Biochemist: The target is the enterocin A immunity protein from Lactobacillales: MKAAETDPRKQAQQLIHDLYNRLIKRENPPETVTDITDVLLQVYRKLDNEKNPAALVNRLVNYIYRVGFDNKVHFDKAEEQLIIDLGTISNRAGFNGVYRSDAGNKAQFYSVFDR

The starting binder is an antibody Fv, numbered sequentially along each chain: VH: EVQLVESGGGLVQPGGSLRLSCAASGFTFSSFSMNWVRQAPGKGLEWVGEIGSKANGGTTHYAESVKGRFTISRDDSKNSLYLQMNSLKTEDTAVYYCARLVFPFNNLYHPQLGLDPWGQGTTVTVSS VL: DIVMTQTPLSLSVTPGQPASISCKSSQSLRWMESINVLNWVLQKPGQSPQRLIYEASNRSSGVPDRFSGSGSGTDFTLKISRVEAEDVGVYYCMQLELPKTFGQGTKLEIK

Folding the sequences together gives this model.
């Protein structure tokens, strides 16, 4: 997947796709897992037109860690690796802490008027 | 710098009530789960409870020893954490600490997952 | 609830000698395959607790390199390579899942 690796937008979309497909297969998932899959889908779609995809992926990774830990969501080895790889893309953002107050709030992924 | 300062401790009779406060500064309080931990005189640390961040719906969790008697709340506009203690027992005599739960925000920074920092504590004495 | 068992409960150590504290959990503390949700906490005499080690093996900022944590799953160890007088206090392991639980504490004293 060399083309996907050189295009961070496509890299992120592939990783999001793979993570989504793994999580959606869970039987009777807790609400937190459903929230994560909803957010993954929103971010996947937003990335098509996102001016700063690394910053959007940074917010996604922080969200997954925050709500996953707070609600005892456990990721298997393959899921963990996908989240780590998404985080690697986010490292290029240089993103500041402006969105930290809402890090675990999924509403940030549904509104263009997020502060 | 990150700071937590507890207040509201004092002497109270069994069956009484007391409200503890924890004032937070130096970080985005609303983004963090917050914890209460206590230590009875001469004893070890005992977790009391936790309140999740707003993103978690502010979900609370309690140790069995305090469930139904203690209520944790937060006011993010005031950067404040609270512990309402009702039906106090002599066994509740302890120093009460608040502590911030730190978790990963970026996978380049190894998450410093844990309770950090801890406040200085406030003393509750339940005695006849 | 996850039971945290520390041994020993008390240590008396000559300055400059090593110390080792064991912590065992009744269930695995792996939250993710690479992350163990275990802290080591030090409470010095008359002070509030302070985090020493996070995620079983990583030193908090300002913690000297003579402290090291190791272990995974259910078995964890805190080592002090050369005990100093300032290391006196009570050491706790704690797990960070819900409900959070502490070990009994290990009191470290200087002989």
């Amino acid at each position: 997947m060399k083309a996907a690796e050189t295009d961070p937008r496509k890299q992120a979309q592939q990783l999001i796709h793979d993570l989504y497909n793994r999580l959606i297969k869970r039987e009777n998932p807790p609400e937190t897992v459903t929230d994560i899959t909803d957010v993954l889908l929103q971010v996947y779609r937003k990335l098509d037109n996102e001016k700063n995809p690394a910053a959007l992926v940074n917010r996604l990774v922080n969200y997954i860690y925050r709500v996953g830990f707070d609600n005892k969501v456990h990721f298997d080895k393959a899921e963990e690796q996908l989240i780590i790889d998404l985080g690697t893309i986010s490292n290029r953002a240089g993103f500041n802490g402006v969105y930290r107050s809402d890090a675990g709030n999924k509403a940030q992924f549904y509104s263009v008027f997020d502060r | 710098e990150v700071q937590l300062v507890e207040s509201g401790g004092g002497l109270v009779q069994p069956g009484g009530s007391l409200r503890l406060s924890c004032a937070a500064s130096g970080f985005t309080f609303s983004s963090f789960s917050m914890n209460w931990v206590r230590q009875a005189p001469g004893k070890g640390l005992e977790w009391v409870g936790e309140i999740g961040s707003k993103a978690n719906g502010g979900t609370t969790h309690y140790a069995e020893s305090v469930k139904g008697r203690f209520t944790i709340s937060r006011d993010d506009s005031k950067n404040s954490l609270y512990l309402q203690m009702n039906s106090l027992k002599t066994e509740d005599t302890a120093v009460y600490y608040c502590a911030r739960l730190v978790f990963p925000f970026n996978n380049l920074y190894h998450p410093q997952l844990g309770l950090d920092p801890w406040g200085q504590g406030t003393t509750v004495t339940v005695s006849s | 609830d996850i039971v945290m068992t520390q041994t020993p409960l008390s240590l008396s150590v000559t300055p400059g000698q090593p110390a080792s504290i064991s912590c065992k959990s009744s269930q695995s503390l792996r939250w993710m395959e690479s992350i163990n949700v275990l802290n080591w906490v030090l409470q010095k005499p008359g002070q509030s607790p302070q985090r020493l080690i996070y995620e079983a093996s990583n030193r908090s900022s300002g913690v000297p390199d003579r402290f090291s944590g190791s272990g995974s799953g259910t078995d964890f160890t805190l080592k002090i390579s050369r005990v100093e007088a300032e290391d006196v206090g009570v050491y706790y392991c704690m797990q960070l899942e819900l409900p959070k639980t502490f070990g009994q504490g290990t009191k470290l004293e200087i002989k």

Where is the site?

Structural biologist: It spans helical target residues, including Asn62, Tyr65, Arg66, Phe69, Asp70 and Glu80, and loops around Lys72 to Asp76 and Asn96 to Asn105. All structures and binding effects here are computed, not measured.

Biochemist: The first design is heavy p.Ser53Asp in CDR-H2. The start has no reliable pose, so the serine's contacts are unknown. I claim the two bind about equally. True or false?

Structural biologist: True, as predicted, and the start remains the incumbent, our best so far. The pose stays uncertain, so contacts offer no explanation.

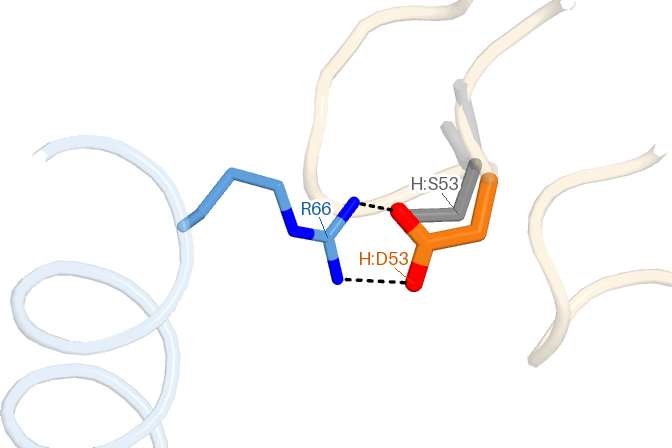
Heavy p.Ser53Asp is shown near target Arg66, with the old side chain gray, the new one orange and the target blue. Each close-up shows one of several predicted models, with close polar atoms joined by dashes; the text goes by what most predictions agree on, which may be fewer bonds.

Biochemist: Is complex formation favoured or disfavoured by heavy p.Ser53Tyr, at that same unplaced serine?

Structural biologist: Favoured in the model, making this the incumbent. The tyrosine lies against target Arg66 and Asp70 and hydrogen-bonds to both. Its long ring and hydroxyl probably reach a charged patch that serine and aspartate cannot engage.

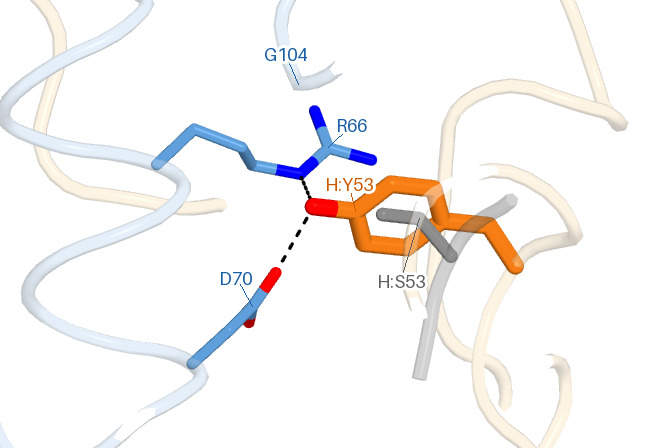
Heavy p.Ser53Tyr is shown with target Arg66, Asp70 and Gly104.

Biochemist: In CDR-H3, heavy Pro104 rests on target Tyr65 and Phe69. True or false: heavy p.Pro104Asn strengthens binding.

Structural biologist: True, predicted binding improves, and the substitution is kept. The asparagine meets target Tyr99, while heavy Phe105 moves from that residue to target Tyr65. Heavy Asn56 gains a hydrogen bond to target Asn71. Removing proline's backbone constraint may let the loop settle better.

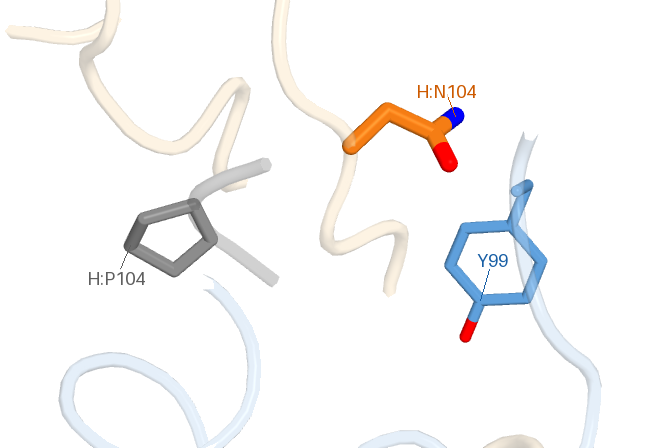
Heavy p.Pro104Asn is shown with target Tyr99.

Biochemist: Heavy Tyr53 now touches target Arg66 and Gly104 and hydrogen-bonds to Asp70. Does the heavy p.Tyr53Thr design bind less or more avidly than the incumbent?

Structural biologist: Less avidly, by prediction. Threonine bonds to the target's Ser101 backbone and the pose shifts. Other bonds form, but those from heavy Ser31 to target Arg66 and heavy Asn56 to target Asn71 disappear. The gains apparently cannot replace tyrosine's hold on the charged patch.

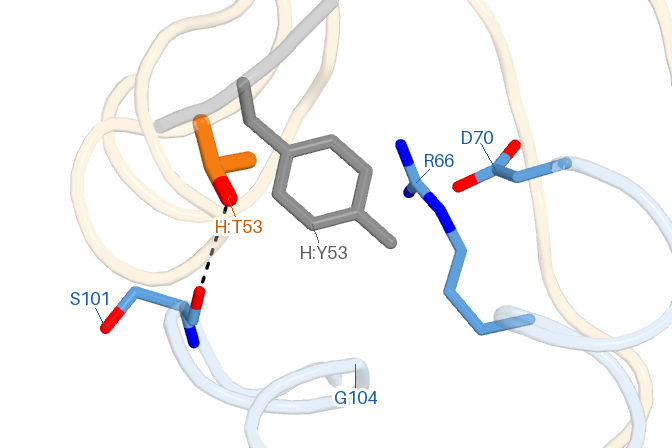
Heavy p.Tyr53Thr is shown with target Arg66, Asp70, Ser101 and Gly104.

Biochemist: Heavy Phe103 in CDR-H3 nestles among target Tyr65, Arg66 and Phe69. Could heavy p.Phe103Trp cost the binder some grip?

Structural biologist: No, the modelled grip stays about the same, and the incumbent stands. Tryptophan exchanges target Phe69 for Asn62, and heavy Phe32 leaves target Tyr99. Either aromatic side chain seems able to cover this surface.

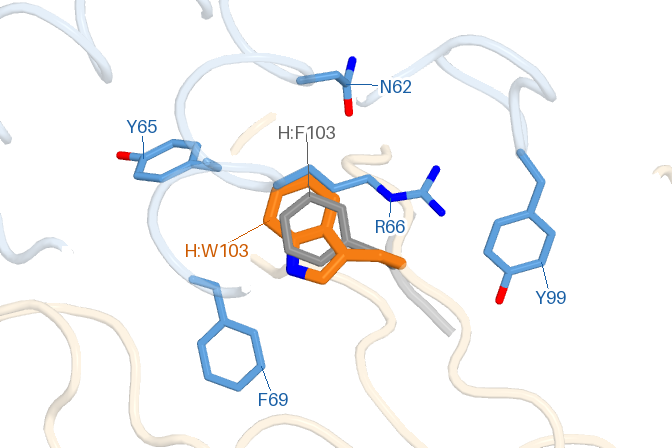
Heavy p.Phe103Trp is shown with target Asn62, Tyr65, Arg66, Phe69 and Tyr99.

Biochemist: Take heavy p.Leu113Tyr in CDR-H3 with light p.Trp31Phe in CDR-L1. The leucine touches target Phe69; the tryptophan covers target Tyr65, Gly68 and Phe69 and hydrogen-bonds to the Val73 backbone. I claim this design and the incumbent bind about equally.

Structural biologist: False; it is predicted to bind far worse. Heavy Tyr113 still touches target Phe69. Light Phe31 gains a backbone bond to target His74 but loses Tyr65 and Val73, and heavy Phe105 also leaves target Tyr65. Uncovering that ring may hurt, though this pair alone cannot apportion blame.

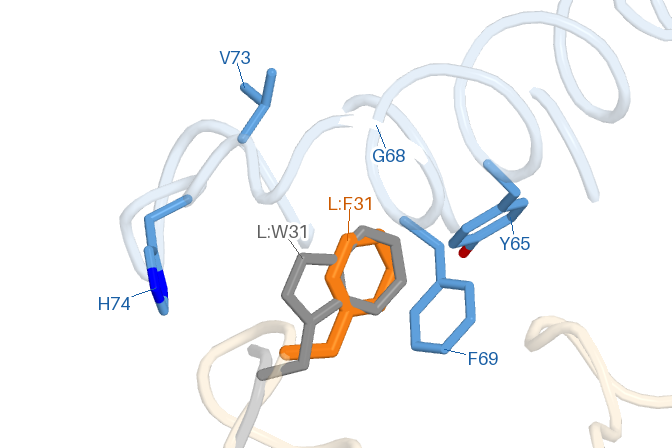
Light p.Trp31Phe is shown with target Tyr65, Gly68, Phe69, Val73 and His74.

Biochemist: Heavy Tyr53 contacts target Arg66, Asp70 and Gly104, whereas heavy Tyr109 in CDR-H3 has no lasting target partner. Does heavy p.Tyr53Thr with heavy p.Tyr109Gly favour or disfavour the complex?

Structural biologist: The computed complex is disfavoured. The glycine backbone bonds to target Tyr65, but threonine only grazes target Arg66 and Ser101. Losing heavy Tyr53 may be explanation enough; glycine's own effect is unclear.

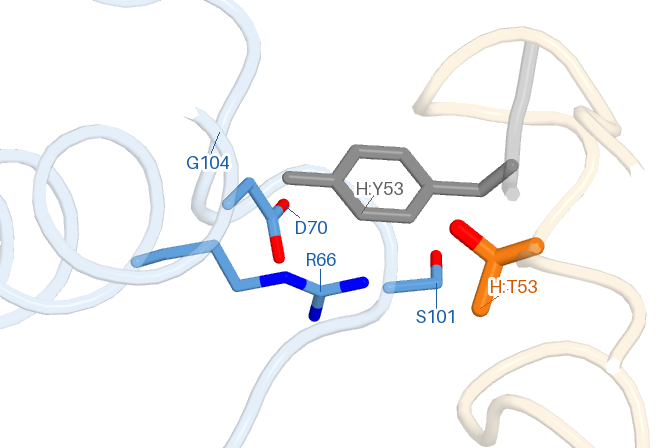
Heavy p.Tyr53Thr is shown beside target Arg66, Asp70, Ser101 and Gly104.

Biochemist: Light p.Trp31Phe alone replaces the ring spanning target Tyr65, Gly68, Phe69 and Val73. True or false: it strengthens binding.

Structural biologist: False; predicted binding weakens. The pose shifts, and phenylalanine retains only target Gly68 and Phe69. It is smaller and lacks the indole NH that can bond to a backbone carbonyl, which probably explains the loss. The larger drop with heavy p.Leu113Tyr suggests that substitution adds harm in the pair.

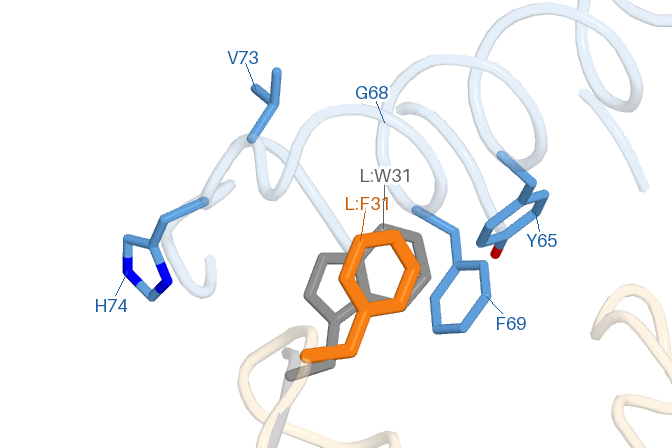
Light p.Trp31Phe is shown beside target Tyr65, Gly68, Phe69, Val73 and His74.

Biochemist: Heavy Phe105 leans on target Tyr65, and light Ser34 in CDR-L1 hydrogen-bonds to target Glu80. With heavy p.Phe105Thr and light p.Ser34Phe, is binding less or more avid?

Structural biologist: About equally avid in the model, so neither is kept. Threonine hydrogen-bonds to target Asn62, while light Phe34 finds no stable contact. A polar gain may offset a polar loss, or both may matter little.

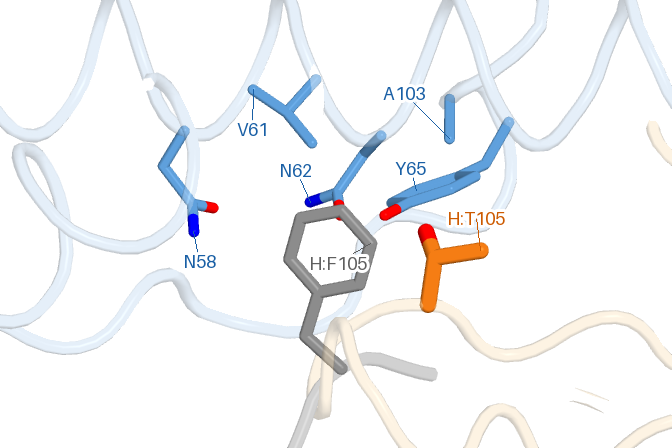
Heavy p.Phe105Thr is shown with target Asn58, Val61, Asn62, Tyr65 and Ala103.

Biochemist: Heavy Ser33 in CDR-H1 makes no persistent target contact, while heavy Tyr53 meets target Arg66, Asp70 and Gly104. Could heavy p.Ser33Tyr with heavy p.Tyr53Thr loosen the grip?

Structural biologist: No, the predicted grip tightens greatly, and this becomes the incumbent. In a shifted pose, heavy Tyr33 takes over packing against target Arg66 and bonding to Asp70. Heavy Thr53 bonds to the target's Ser101 backbone, and heavy Ala55 engages target Ser101, Asp102 and Asn105. Since the threonine alone is unfavourable, the new tyrosine appears decisive in this pairing, perhaps holding the helix while CDR-H2 fits the target loop.

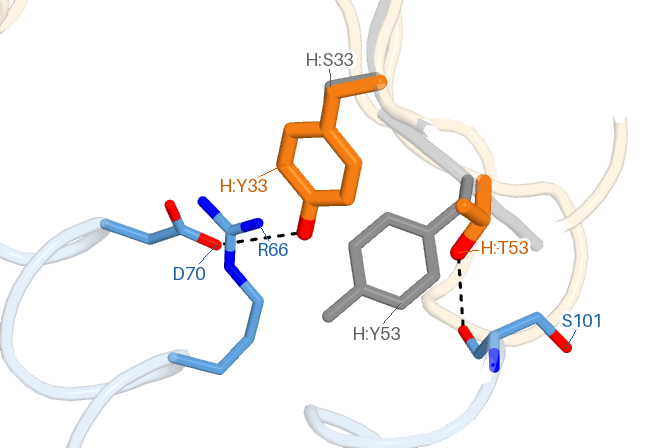
Heavy p.Tyr53Thr and heavy p.Ser33Tyr are shown with target Arg66, Asp70 and Ser101.

Biochemist: Heavy Asn56 in CDR-H2 touches target Asp102 and bonds to the backbones of Gly104 and Asn105. My claim: the heavy p.Asn56His design binds about as well as the incumbent.

Structural biologist: False; it is expected to bind worse. Histidine keeps only target Gly104. The compact amide probably matches this backbone's hydrogen-bonding geometry better than a ring does.

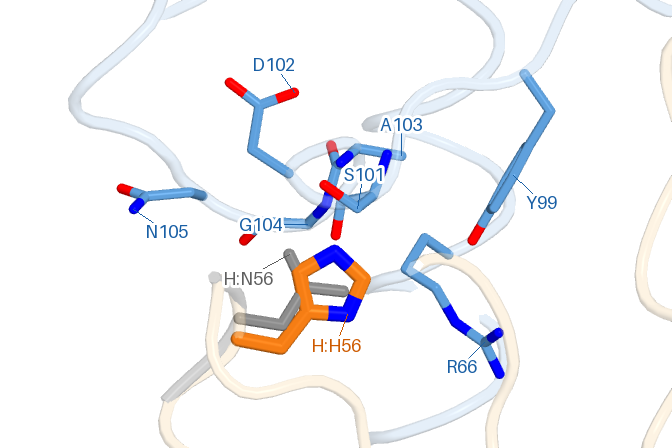
Heavy p.Asn56His is shown with target Arg66, Tyr99 and Ser101 through Asn105.

Biochemist: Is complex formation favoured or disfavoured by heavy p.Phe105Met, replacing the ring against target Tyr65?

Structural biologist: Neither, by prediction, so phenylalanine stays. Methionine preserves that contact, although heavy Asn104 loses its hold on target Gly97. A flexible hydrophobic side chain seems adequate here.

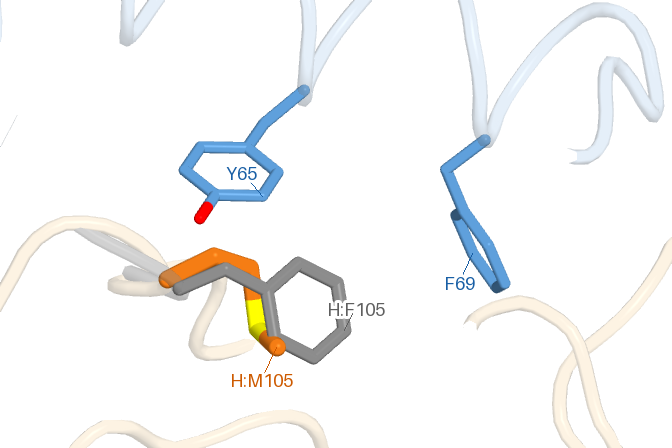
Heavy p.Phe105Met is shown with target Tyr65 and Phe69.

Biochemist: Heavy Asn106 in CDR-H3 hydrogen-bonds to target Asn58, Asn62, Asn91 and, backbone to backbone, Gly97, while touching Val61 and Tyr65. Light Met32 in CDR-L1 contacts target Tyr65, Phe75 and Glu80. True or false: heavy p.Asn106Thr with light p.Met32Leu strengthens binding.

Structural biologist: False; computed binding weakens. Leucine retains methionine's partners, but threonine has no steady ones, and heavy Leu108 loses target Asn96. The broken polar network is the likelier cause, though neither substitution is tested alone.

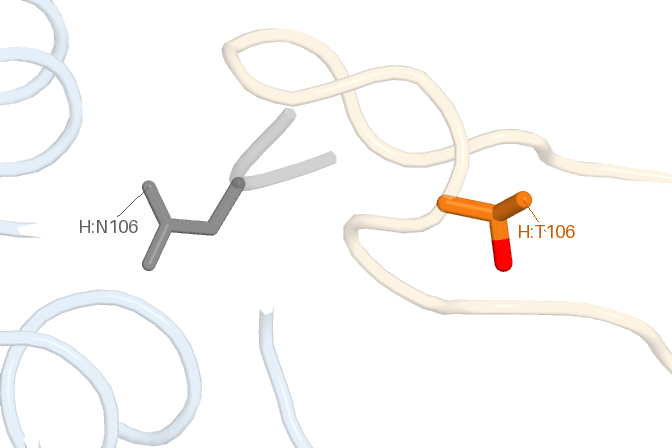
Heavy p.Asn106Thr is shown with no target residue close enough to draw.

Biochemist: Heavy Thr53 bonds to the target's Ser101 backbone. Does the heavy p.Thr53Leu design bind less or more avidly?

Structural biologist: Far less avidly, the model predicts. Leucine touches target Ser101 and Ala103 but has no hydroxyl for that bond. Heavy Ala55 loses target Ser101 and heavy Asn56 loses target Asp102, suggesting that the added bulk also unsettles its neighbours.

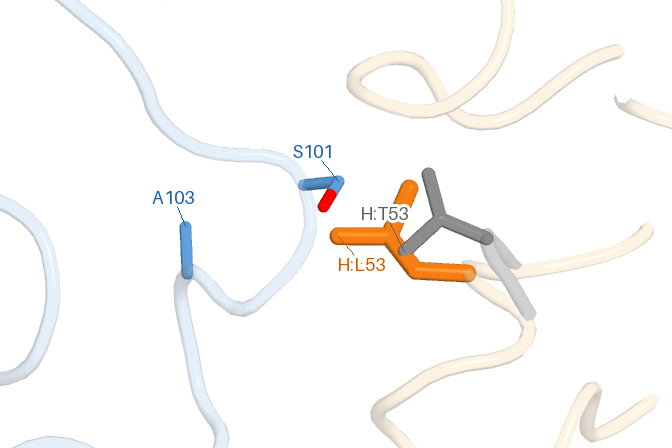
Heavy p.Thr53Leu is shown with target Ser101 and Ala103.

Biochemist: Which design is best overall?

Structural biologist: The one carrying heavy p.Ser33Tyr, p.Ser53Thr and p.Pro104Asn, with a confident interface and far better predicted binding than the start: VH: EVQLVESGGGLVQPGGSLRLSCAASGFTFSSFYMNWVRQAPGKGLEWVGEIGTKANGGTTHYAESVKGRFTISRDDSKNSLYLQMNSLKTEDTAVYYCARLVFNFNNLYHPQLGLDPWGQGTTVTVSS VL: DIVMTQTPLSLSVTPGQPASISCKSSQSLRWMESINVLNWVLQKPGQSPQRLIYEASNRSSGVPDRFSGSGSGTDFTLKISRVEAEDVGVYYCMQLELPKTFGQGTKLEIK

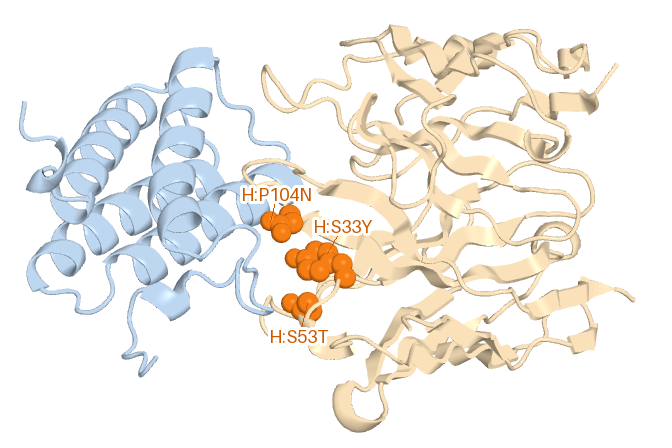
The whole complex is shown with the target pale blue, the binder pale orange and side chains differing from the start as orange spheres.

Biochemist: What does this target want from a binder?

Structural biologist: The predictions favour a tyrosine against target Arg66 and Asp70, best supplied by heavy Tyr33, with compact, polar heavy Thr53 and Asn56 bonding to the target loop's backbone. They favour aromatic cover for target Tyr65 and Phe69, from light Trp31 and heavy Phe103, and asparagine over proline at heavy 104. Heavy Asn106 probably anchors the target's asparagine cluster. Heavy 103 tolerates tryptophan, and heavy 105 methionine.

They argue against leucine at heavy 53, histidine at heavy 56 and phenylalanine at light 31, especially alongside heavy Tyr113, and against removing the tyrosine from the charged patch unless another takes its place.